# Designing a nanobody against a DUF2528 family protein

The site on this DUF2528 family protein poses a mixed chemical problem: acidic side chains, which are costly to strip of water, lie among hydrophobic ones that favor burial. A helical stretch of the target presents E29, E33 and E36 alongside L30, I34 and F37, and leads into a loop at W38 and T39. A second target segment, D85 to S92, adds more acid and exposed backbone.

Target sequence: MTIKRYKIERDWGEGQVQLEIDHSILTPELAAEINEFWTGADERLDAADDNPVLAVIKIAGAEFMGWVLDANSSYSTESMQREFDQLEGWPSPHGIRLVGWDDRPDLDSSLMQVEEIEVPHG

Starting nanobody: QVQLVESGGGLVQAGGSLRLSCAASGIIDDIFVMGWYRQAPGKERELVAGIYRRTGSTYYADSVKGRFTISRDNAKNTVYLQMNSLKPEDTAVYYCAAKERGYGYYAYWGQGTQVTVSS

Backbone model:
């Protein structure tokens, strides 16, 4: 009942992660404290419409997304959860569980595009 | 300003227990996290445990989970570290640290207390 599943994705890019949030654990009060652990807390709250739980869900999504986007790593749900659970500032428990993600973007070089851009004149 | 004073260190046999205390004094209104770090000779300072002031939620380094317990007494502005099942690898200087709201780092540190675990 208090557990909800979220899809977190970037505004302009490929990739998503899916998290289950236990809201009986990740309460607004706890989320406010977690959000304050790093600089930029006010900006994150603004971007989350002053919802600290949403702000923290976005932080967690970005952390997991970072591992998903690592082209040279082979991660599983279990290994990423272990890495996340060891990060400083995330309580034990914190109420955040990785349940899935999209495939990594295809980084084959044949799919890359190259564009020359202007250098600012001095 | 904030002052942090650790106590409770000492020499103990492997498998034994110690309890560290850290008392905070001064202008503590904006302290929202207190925690313990440790540094062994020749190593970088590392996280041991932390506790959020408002919720009391805790986090631990993986190496101490299940053996160490951080707790607090807000009336005394004191945090404790109960260290059980001590191992020689736990030998270090243990530092109390506090985070002030608005900062991305621990602004306040104690002078440290030595913990030595003999094999």
């Amino acid at each position: 009942m208090t557990i909800k599943r979220y899809k977190i994705e970037r505004d302009w890019g490929e990739g998503q992660v899916q998290l289950e949030i236990d809201h009986s654990i990740l309460t607004p009060e706890l989320a406010a404290e977690i959000n304050e652990f790093w600089t930029g807390a006010d900006e994150r709250l603004d971007a989350a419409d002053d919802n600290p739980v949403l702000a923290v869900i976005k932080i967690a999504g970005a952390e997991f997304m970072g591992w998903v986007l690592d082209a040279n790593s082979s991660y599983s749900t279990e290994s990423m959860q272990r890495e996340f659970d060891q990060l400083e500032g995330w309580p034990s428990p914190h109420g955040i569980r990785l349940v899935g993600w999209d495939d990594r973007p295809d980084l084959d070089s044949s799919l890359m595009q190259v564009e020359e851009i202007e250098v600012p004149h001095g | 300003q904030v002052q942090l004073v650790e106590s409770g260190g000492g020499l103990v046999q492997a498998g034994g227990s110690l309890r560290l205390s850290c008392a905070a004094s001064g202008i503590i209104d904006d302290i929202f996290v207190m925690g313990w770090y440790r540094q062994a000779p020749g190593k970088e300072r590392e996280l041991v445990a932390g506790i959020y002031r408002r919720t009391g939620s805790t986090y631990y380094a993986d190496s101490v989970k299940g053996r160490f317990t951080i707790s607090r007494d807000n009336a005394k502005n004191t945090v404790y570290l109960q260290m059980n099942s001590l191992k020689p690898e736990d030998t270090a200087v243990y530092y109390c640290a506090a985070k002030e709201r608005g900062y991305g780092y621990y602004a306040y540190w104690g002078q440290g207390t030595q913990v030595t675990v003999s094999s």

Every structure and outcome described here is computed, and none is measured. Numbering is sequential along each chain and follows no antibody scheme. Target residues are labelled as such; all others belong to the nanobody.

At the start, CDR2 spans both target segments, with Y52 in the middle. F32 in CDR1 and K99 in CDR3 meet target F37, while framework Y37 and CDR3 Y106 hydrogen-bond to target E88. Each variant is made from, and compared with, the best design so far.

## 1. F32W, Y59T and R101K

With F32W, Y59T and R101K, the modelled interface deteriorates sharply, and no reliable pose emerges. In the starting design, F32 rests against target E36 and F37, Y59 in CDR2 covers target F37, E88 and G89, and R101 in CDR3 only grazes target E36. Enlarging one ring while removing another may spoil the fit, but the effects cannot be separated.

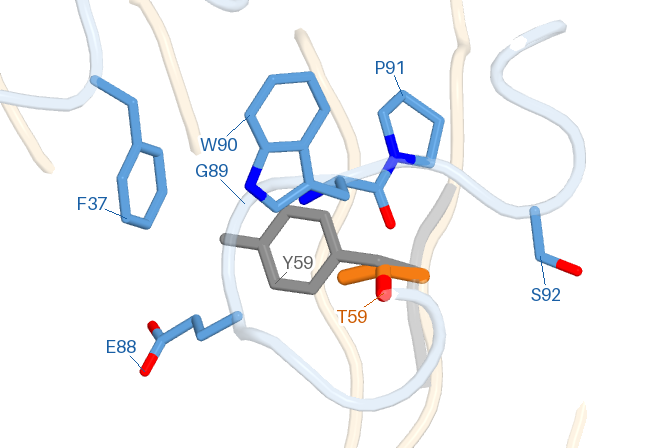
Y59T laid onto the earlier pose near target F37 and E88 to S92, with the old side chain gray, the new one orange and target residues blue. Each close-up shows one of several predicted models, with close polar atoms joined by dashes; the text counts only contacts that most of the models share.

## 2. T55I and S57L

The CDR2 pair T55I and S57L is predicted to be severely damaging, leaving the binding geometry uncertain. T55 normally touches target E29 and L30 and hydrogen-bonds to target E33, while S57 sits against target P91. Isoleucine lacks threonine's hydroxyl, and leucine may be too bulky beside the proline.

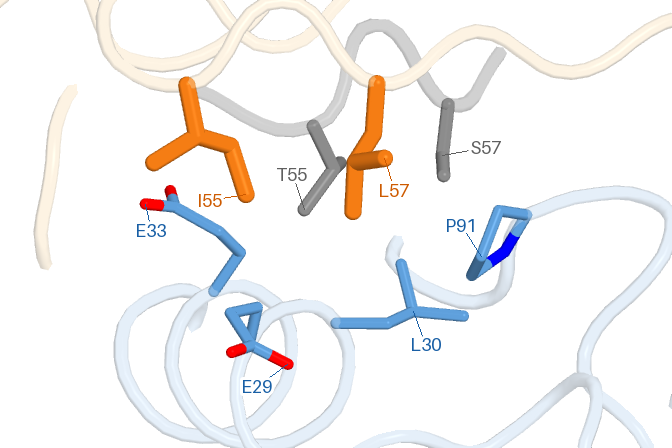
T55I and S57L with target E29, L30, E33 and P91.

## 3. T58V, Y59N and Y106Q

Combining T58V, Y59N and Y106Q greatly reduces predicted binding, and the nanobody cannot be placed with confidence. T58 pairs with target S92 through the backbone, which valine could also do. Losing the tyrosines that flank target E88 seems the likelier cause.

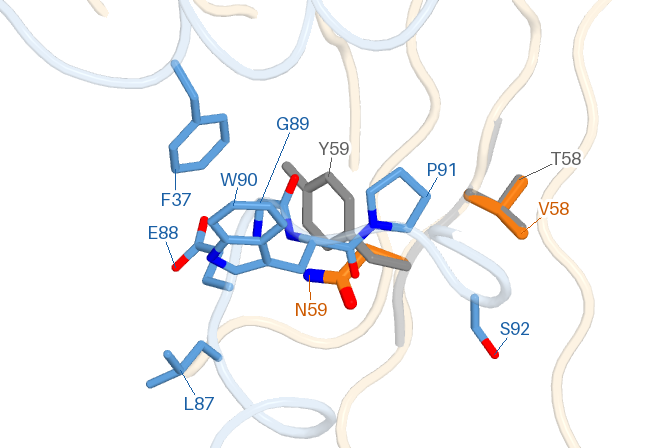
Y59N and T58V laid onto the earlier pose near target F37 and L87 to S92.

## 4. R54L

R54L, in CDR2, improves predicted binding. Like arginine, leucine lies against target E33 and hydrogen-bonds to it through the backbone, so the contacts do not explain the gain. Arginine forms no salt bridge here, suggesting that its charge is dispensable despite the acidic surroundings. R54L is carried forward.

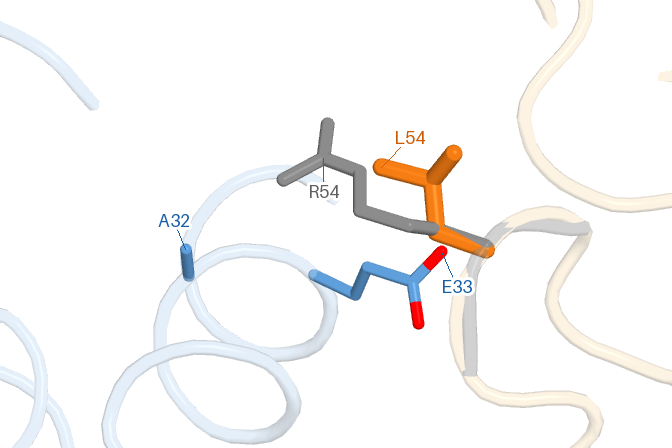
R54L beside target A32 and E33.

## 5. F32L and Y106W

The modelled interface improves with F32L and Y106W. L32 keeps the contacts with target E36 and F37 and adds target E33. W106 preserves the hydrogen bond to target E88, as its indole NH allows, and also reaches target F37.

Nearby, V33 meets target F37 and the G102 backbone bonds to target E36, although Y52 leaves target I34. A closer fit along the helix may account for the gain, but neither mutation can be credited alone. Both join the best design so far.

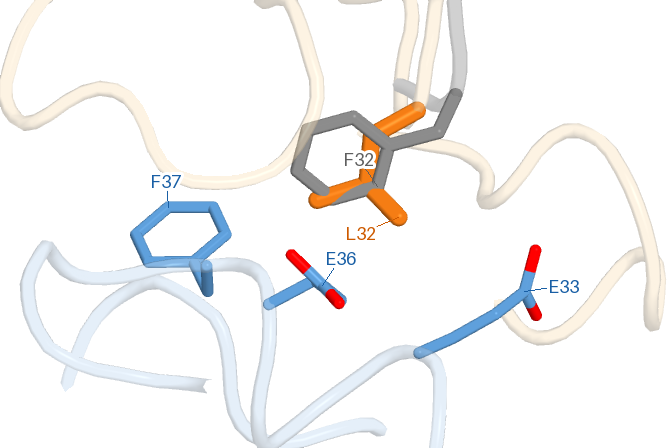
F32L with target E33, E36 and F37.

## 6. T58W

T58W underperforms in silico. The backbone hydrogen bond to target S92 survives, the tryptophan settles against that serine, and Y59 gains contact with target W90. These contacts do not explain the decline, but they show that a larger contact surface need not help. T58 stays.

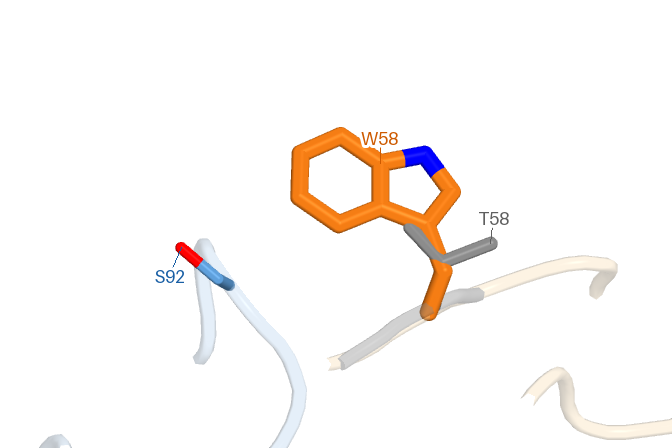
T58W beside target S92.

## 7. Y52F, T55N and S57N

Predicted binding falls steeply with Y52F, T55N and S57N, and no dependable pose remains. Y52 bridges target E33, F37 and P91 and hydrogen-bonds to the backbone of target G89. Phenylalanine keeps the ring but lacks the hydroxyl for that bond. This is a plausible cause, though the asparagines also alter side chains facing target E33 and P91.

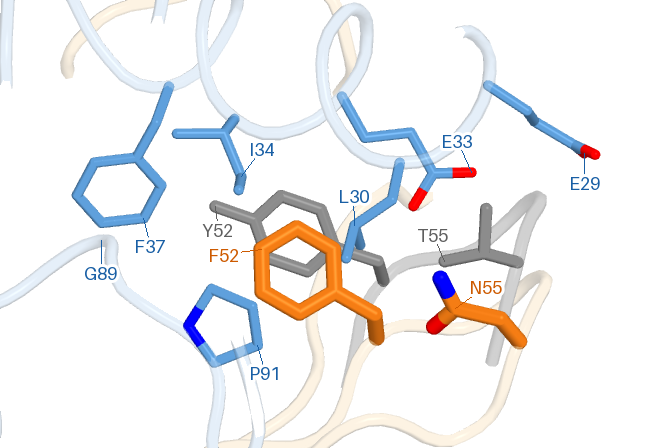
Y52F and T55N with target E29, L30, E33, I34, F37, G89 and P91.

## 8. R53K, T55H and K99L

R53K, T55H and K99L together underperform badly in silico. Position 53 in CDR2 gives up a marginal contact with target E33. H55 retains target L30 and the backbone bond to target E33, but loses the side-chain bond and the contact with target E29.

L99 still touches target F37 but cannot donate lysine's hydrogen bond to its backbone. Y52 and W106 also lose that phenylalanine, and new contacts elsewhere apparently fail to compensate.

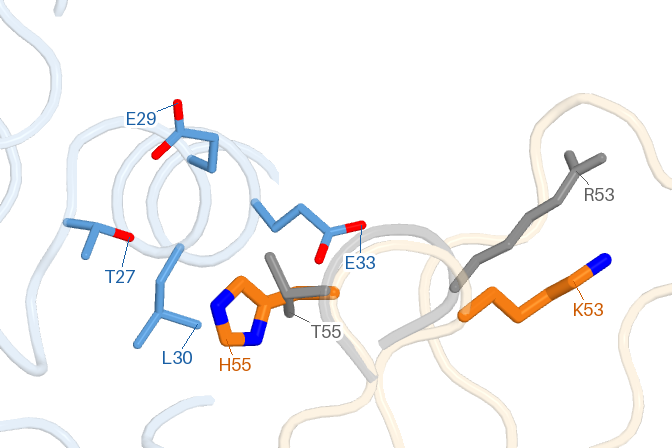
T55H and R53K near target T27, E29, L30 and E33.

## 9. K99W

On its own, K99W is predicted to be highly damaging. Tryptophan preserves both the contact with target F37 and the hydrogen bond to its backbone, and R101 gains a salt bridge to target E36. However, Y52 loses target P91, W106 loses target F37, and G102 loses a bond to target E36. The bulky ring may displace its neighbors, or lysine's positive charge may matter on this acidic surface.

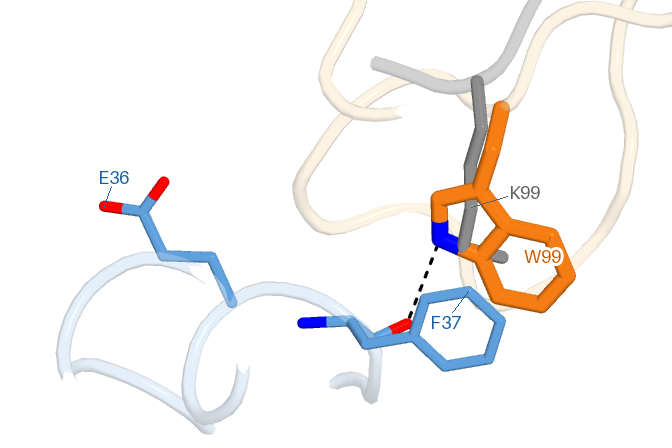
K99W beside target E36 and F37.

## 10. Y59T

Y59T alone makes the modelled interface deteriorate greatly. Tyrosine lies over target E88 and G89, whereas threonine merely brushes target W90, P91 and S92. Y52 also loses some contact with target G89, and W106 with target F37. A short side chain apparently cannot cover this loop, which may have contributed to the result of variant 1.

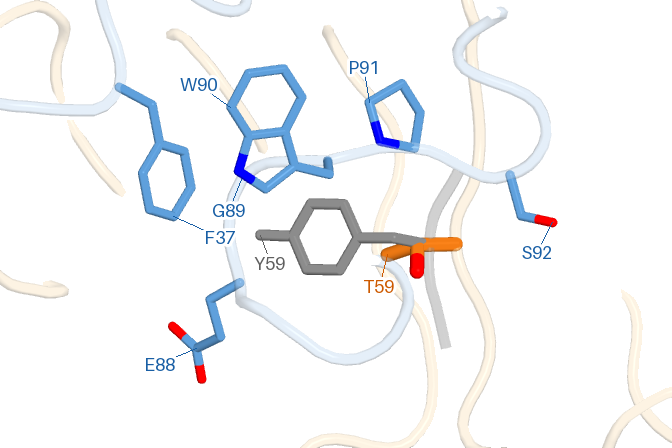
Y59T with target F37 and E88 to S92.

## 11. Y59M, G102A and Y103H

Predicted binding is essentially unchanged by Y59M, G102A and Y103H. M59 gives up target E88 but still reaches target G89, suggesting that a long, flexible side chain can stand in for the ring. In CDR3, A102 keeps the backbone pairing with target E36 while losing another bond to it, and position 103 remains peripheral. The mutations are not carried forward.

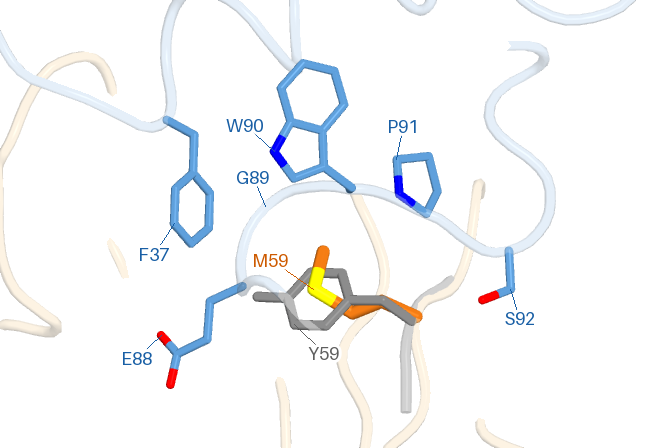
Y59M with target F37 and E88 to S92.

## 12. L32H and T55I

L32H with T55I is predicted to be tolerated, with no clear gain. I55 touches target L30 and E33, but the hydrogen bonds from positions 54 and 55 to that glutamate disappear. H32 trades contact with target F37 for hydrogen bonds to target E33, which also gains a salt bridge from R101.

The glutamate's new partners may offset its losses. S57L thus becomes a suspect in variant 2, though the backgrounds differ. The best design so far is unchanged.

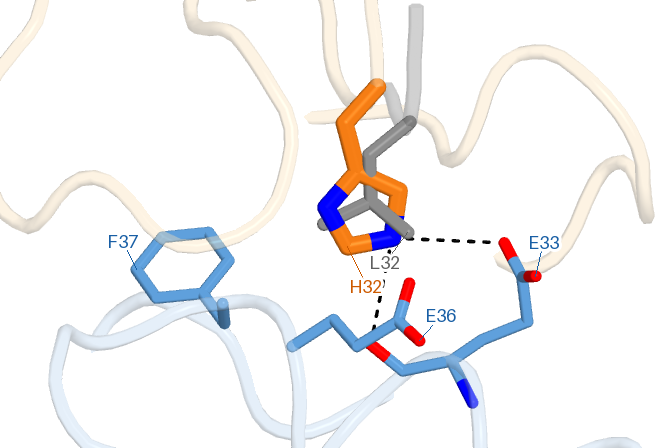
L32H with target E33, E36 and F37.

## 13. T55N, K99F and Y103T

With T55N, K99F and Y103T, predicted binding is drastically reduced and the pose becomes unreliable. Phenylalanine cannot supply K99's hydrogen bond to the backbone of target F37, and asparagine may fit target L30 and E33 less well than threonine. Y103 has only faint contacts to lose, making it a less likely cause.

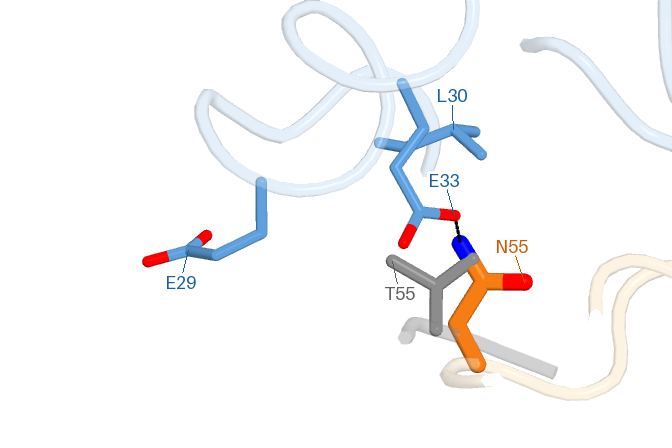
T55N near target E29, L30 and E33.

## 14. S57A, Y103T and G104D

The set S57A, Y103T and G104D outperforms the best design so far in silico. A57 keeps the contact with target P91, and T103 stays at the margin. Where G104 in CDR3 scarcely reached target T39, aspartate now lies against it and hydrogen-bonds to its side chain and backbone.

Y52 also regains target I34, while W106 leaves target F37 and G102 loses a bond to target E36. The bonds to target T39 are a plausible source of the gain, though G104D is not tested alone. All three mutations are carried forward.

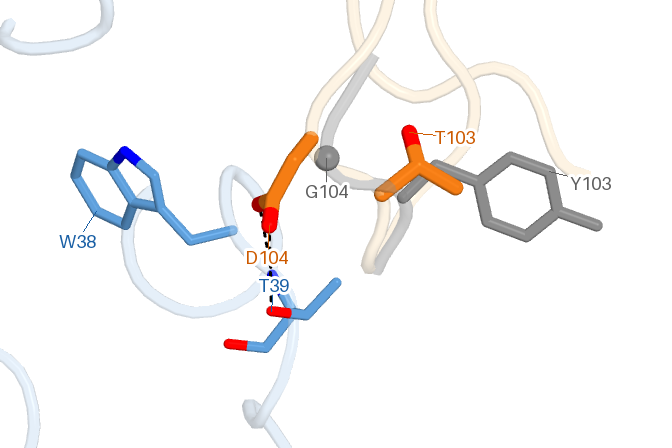
Y103T and G104D beside target W38 and T39.

## 15. V33I, Y59H and D104Y

The modelled interface deteriorates with V33I, Y59H and D104Y. I33 in CDR1 touches target F37 as valine did. H59 leaves target F37, E88 and G89 for contact with target Q86 and a bond to the backbone of target W90. Y104 still touches target T39 but loses aspartate's hydrogen bonds. Either of these last two changes could explain the decline.

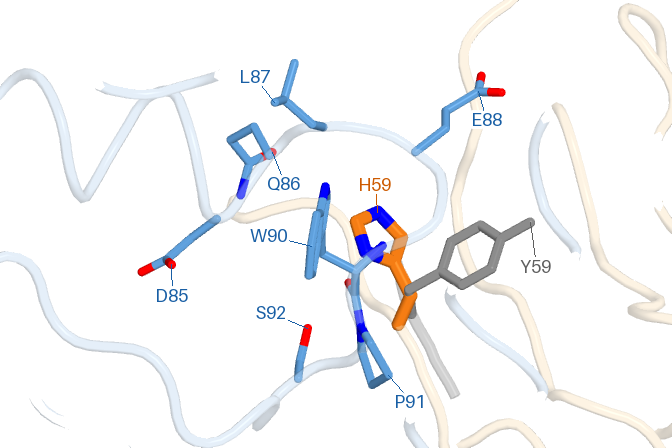
Y59H near target D85 to E88 and W90 to S92.

## 16. L32H, K99D and W106R

Predicted binding is reduced by L32H, K99D and W106R, even though R106 forms a salt bridge with target E88. H32 bonds to the backbone of target E33 but leaves target F37. D99 hardly reaches that phenylalanine and loses the bond to its backbone, while D104 loses its bonds to target T39. The new ion pair apparently does not repay these losses.

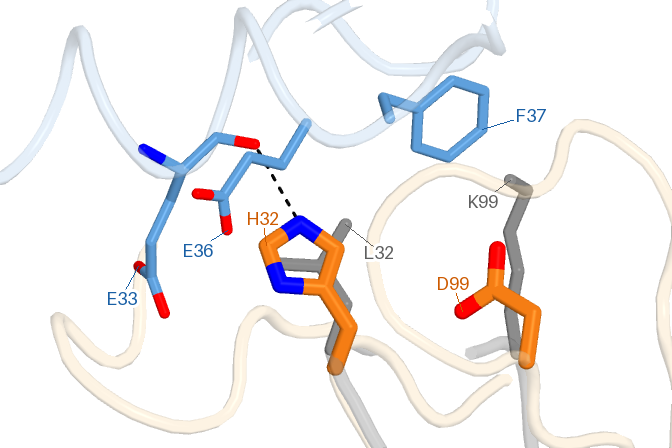
L32H and K99D with target E33, E36 and F37.

## 17. L32R, Y52N and T58M

L32R, Y52N and T58M are jointly predicted to be very damaging, and yield no trustworthy pose. Asparagine is probably too short to replace Y52 across target I34, F37, G89 and P91. Arginine also brings charge beside target F37, while methionine could in principle keep the backbone bond to target S92. Their individual effects are unresolved.

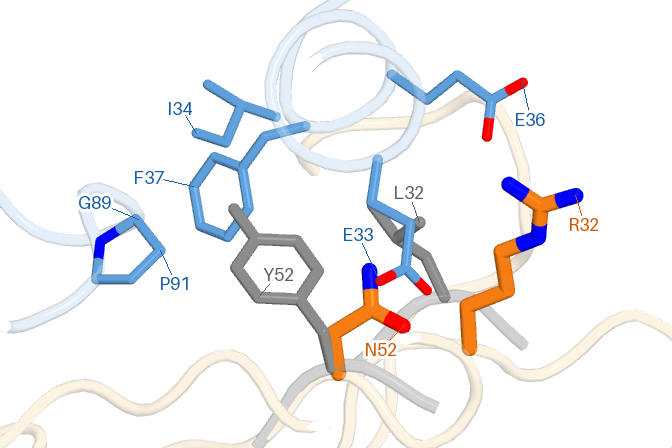
Y52N and L32R laid onto the earlier pose near target E33, I34, E36, F37, G89 and P91.

## 18. L32P, R101D and D104N

The modelled interface deteriorates markedly with L32P, R101D and D104N. Proline loses nearly all of leucine's contact with the target helix. R101 forms a salt bridge with target E36 in the best design so far; D101 instead puts a like charge there, and G102 loses its backbone pairing with that glutamate. N104 preserves the bonds to target T39, so the other two mutations are the likelier causes.

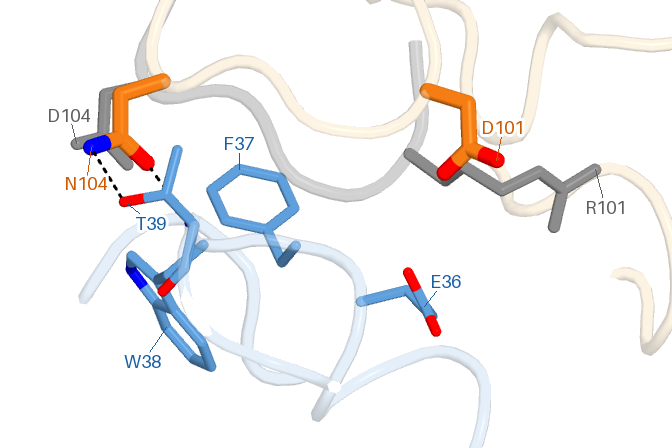
D104N and R101D with target E36, F37, W38 and T39.

## The resulting design

The overall best is variant 14, which carries F32L, R54L, S57A, Y103T, G104D and Y106W. It has a confidently modelled interface and far outperforms the starting nanobody in silico.

Final nanobody: QVQLVESGGGLVQAGGSLRLSCAASGIIDDILVMGWYRQAPGKERELVAGIYRLTGATYYADSVKGRFTISRDNAKNTVYLQMNSLKPEDTAVYYCAAKERGTDYWAYWGQGTQVTVSS

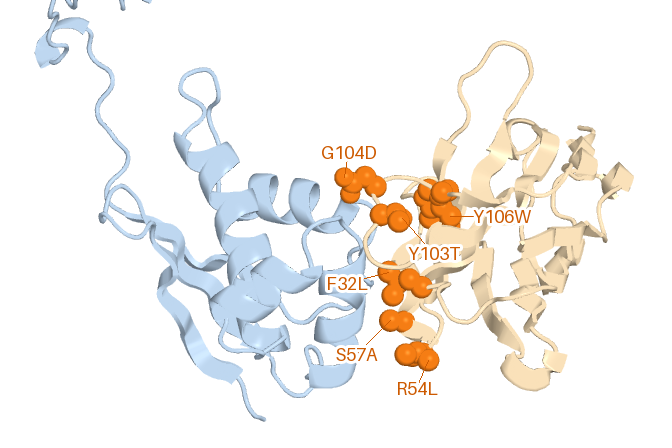
The final complex, with the target pale blue, the nanobody pale orange and side chains that differ from the start as orange spheres.

## What this target wants from a binder

The predictions favor a close-fitting surface around target F37, built from L32, V33, Y52, Y59 and the stem of K99. Y52 links the helix to target G89 and P91, and both variants replacing it fare badly, though each carries other mutations. Position 59 appears to need enough length to cover target G89: tyrosine serves, and methionine is tolerated in combination. Position 99 favors slender, positively charged lysine over every replacement tried.

Around this core, the models favor well-placed polar partners: T55 for target E33, R101 and the G102 backbone for target E36, and Y37 and W106 for target E88. At 104, aspartate or asparagine can hydrogen-bond to target T39. Leucine suits position 54, and a small residue at 57 fits against target P91.

The clearest things to avoid are tryptophan at 58 or 99 and threonine at 59, each predicted to be damaging alone. Proline at 32 and an acid facing target E36 are also suspect. Although the site is acidic, a new salt bridge does not ensure better predicted binding when the surrounding fit is disturbed.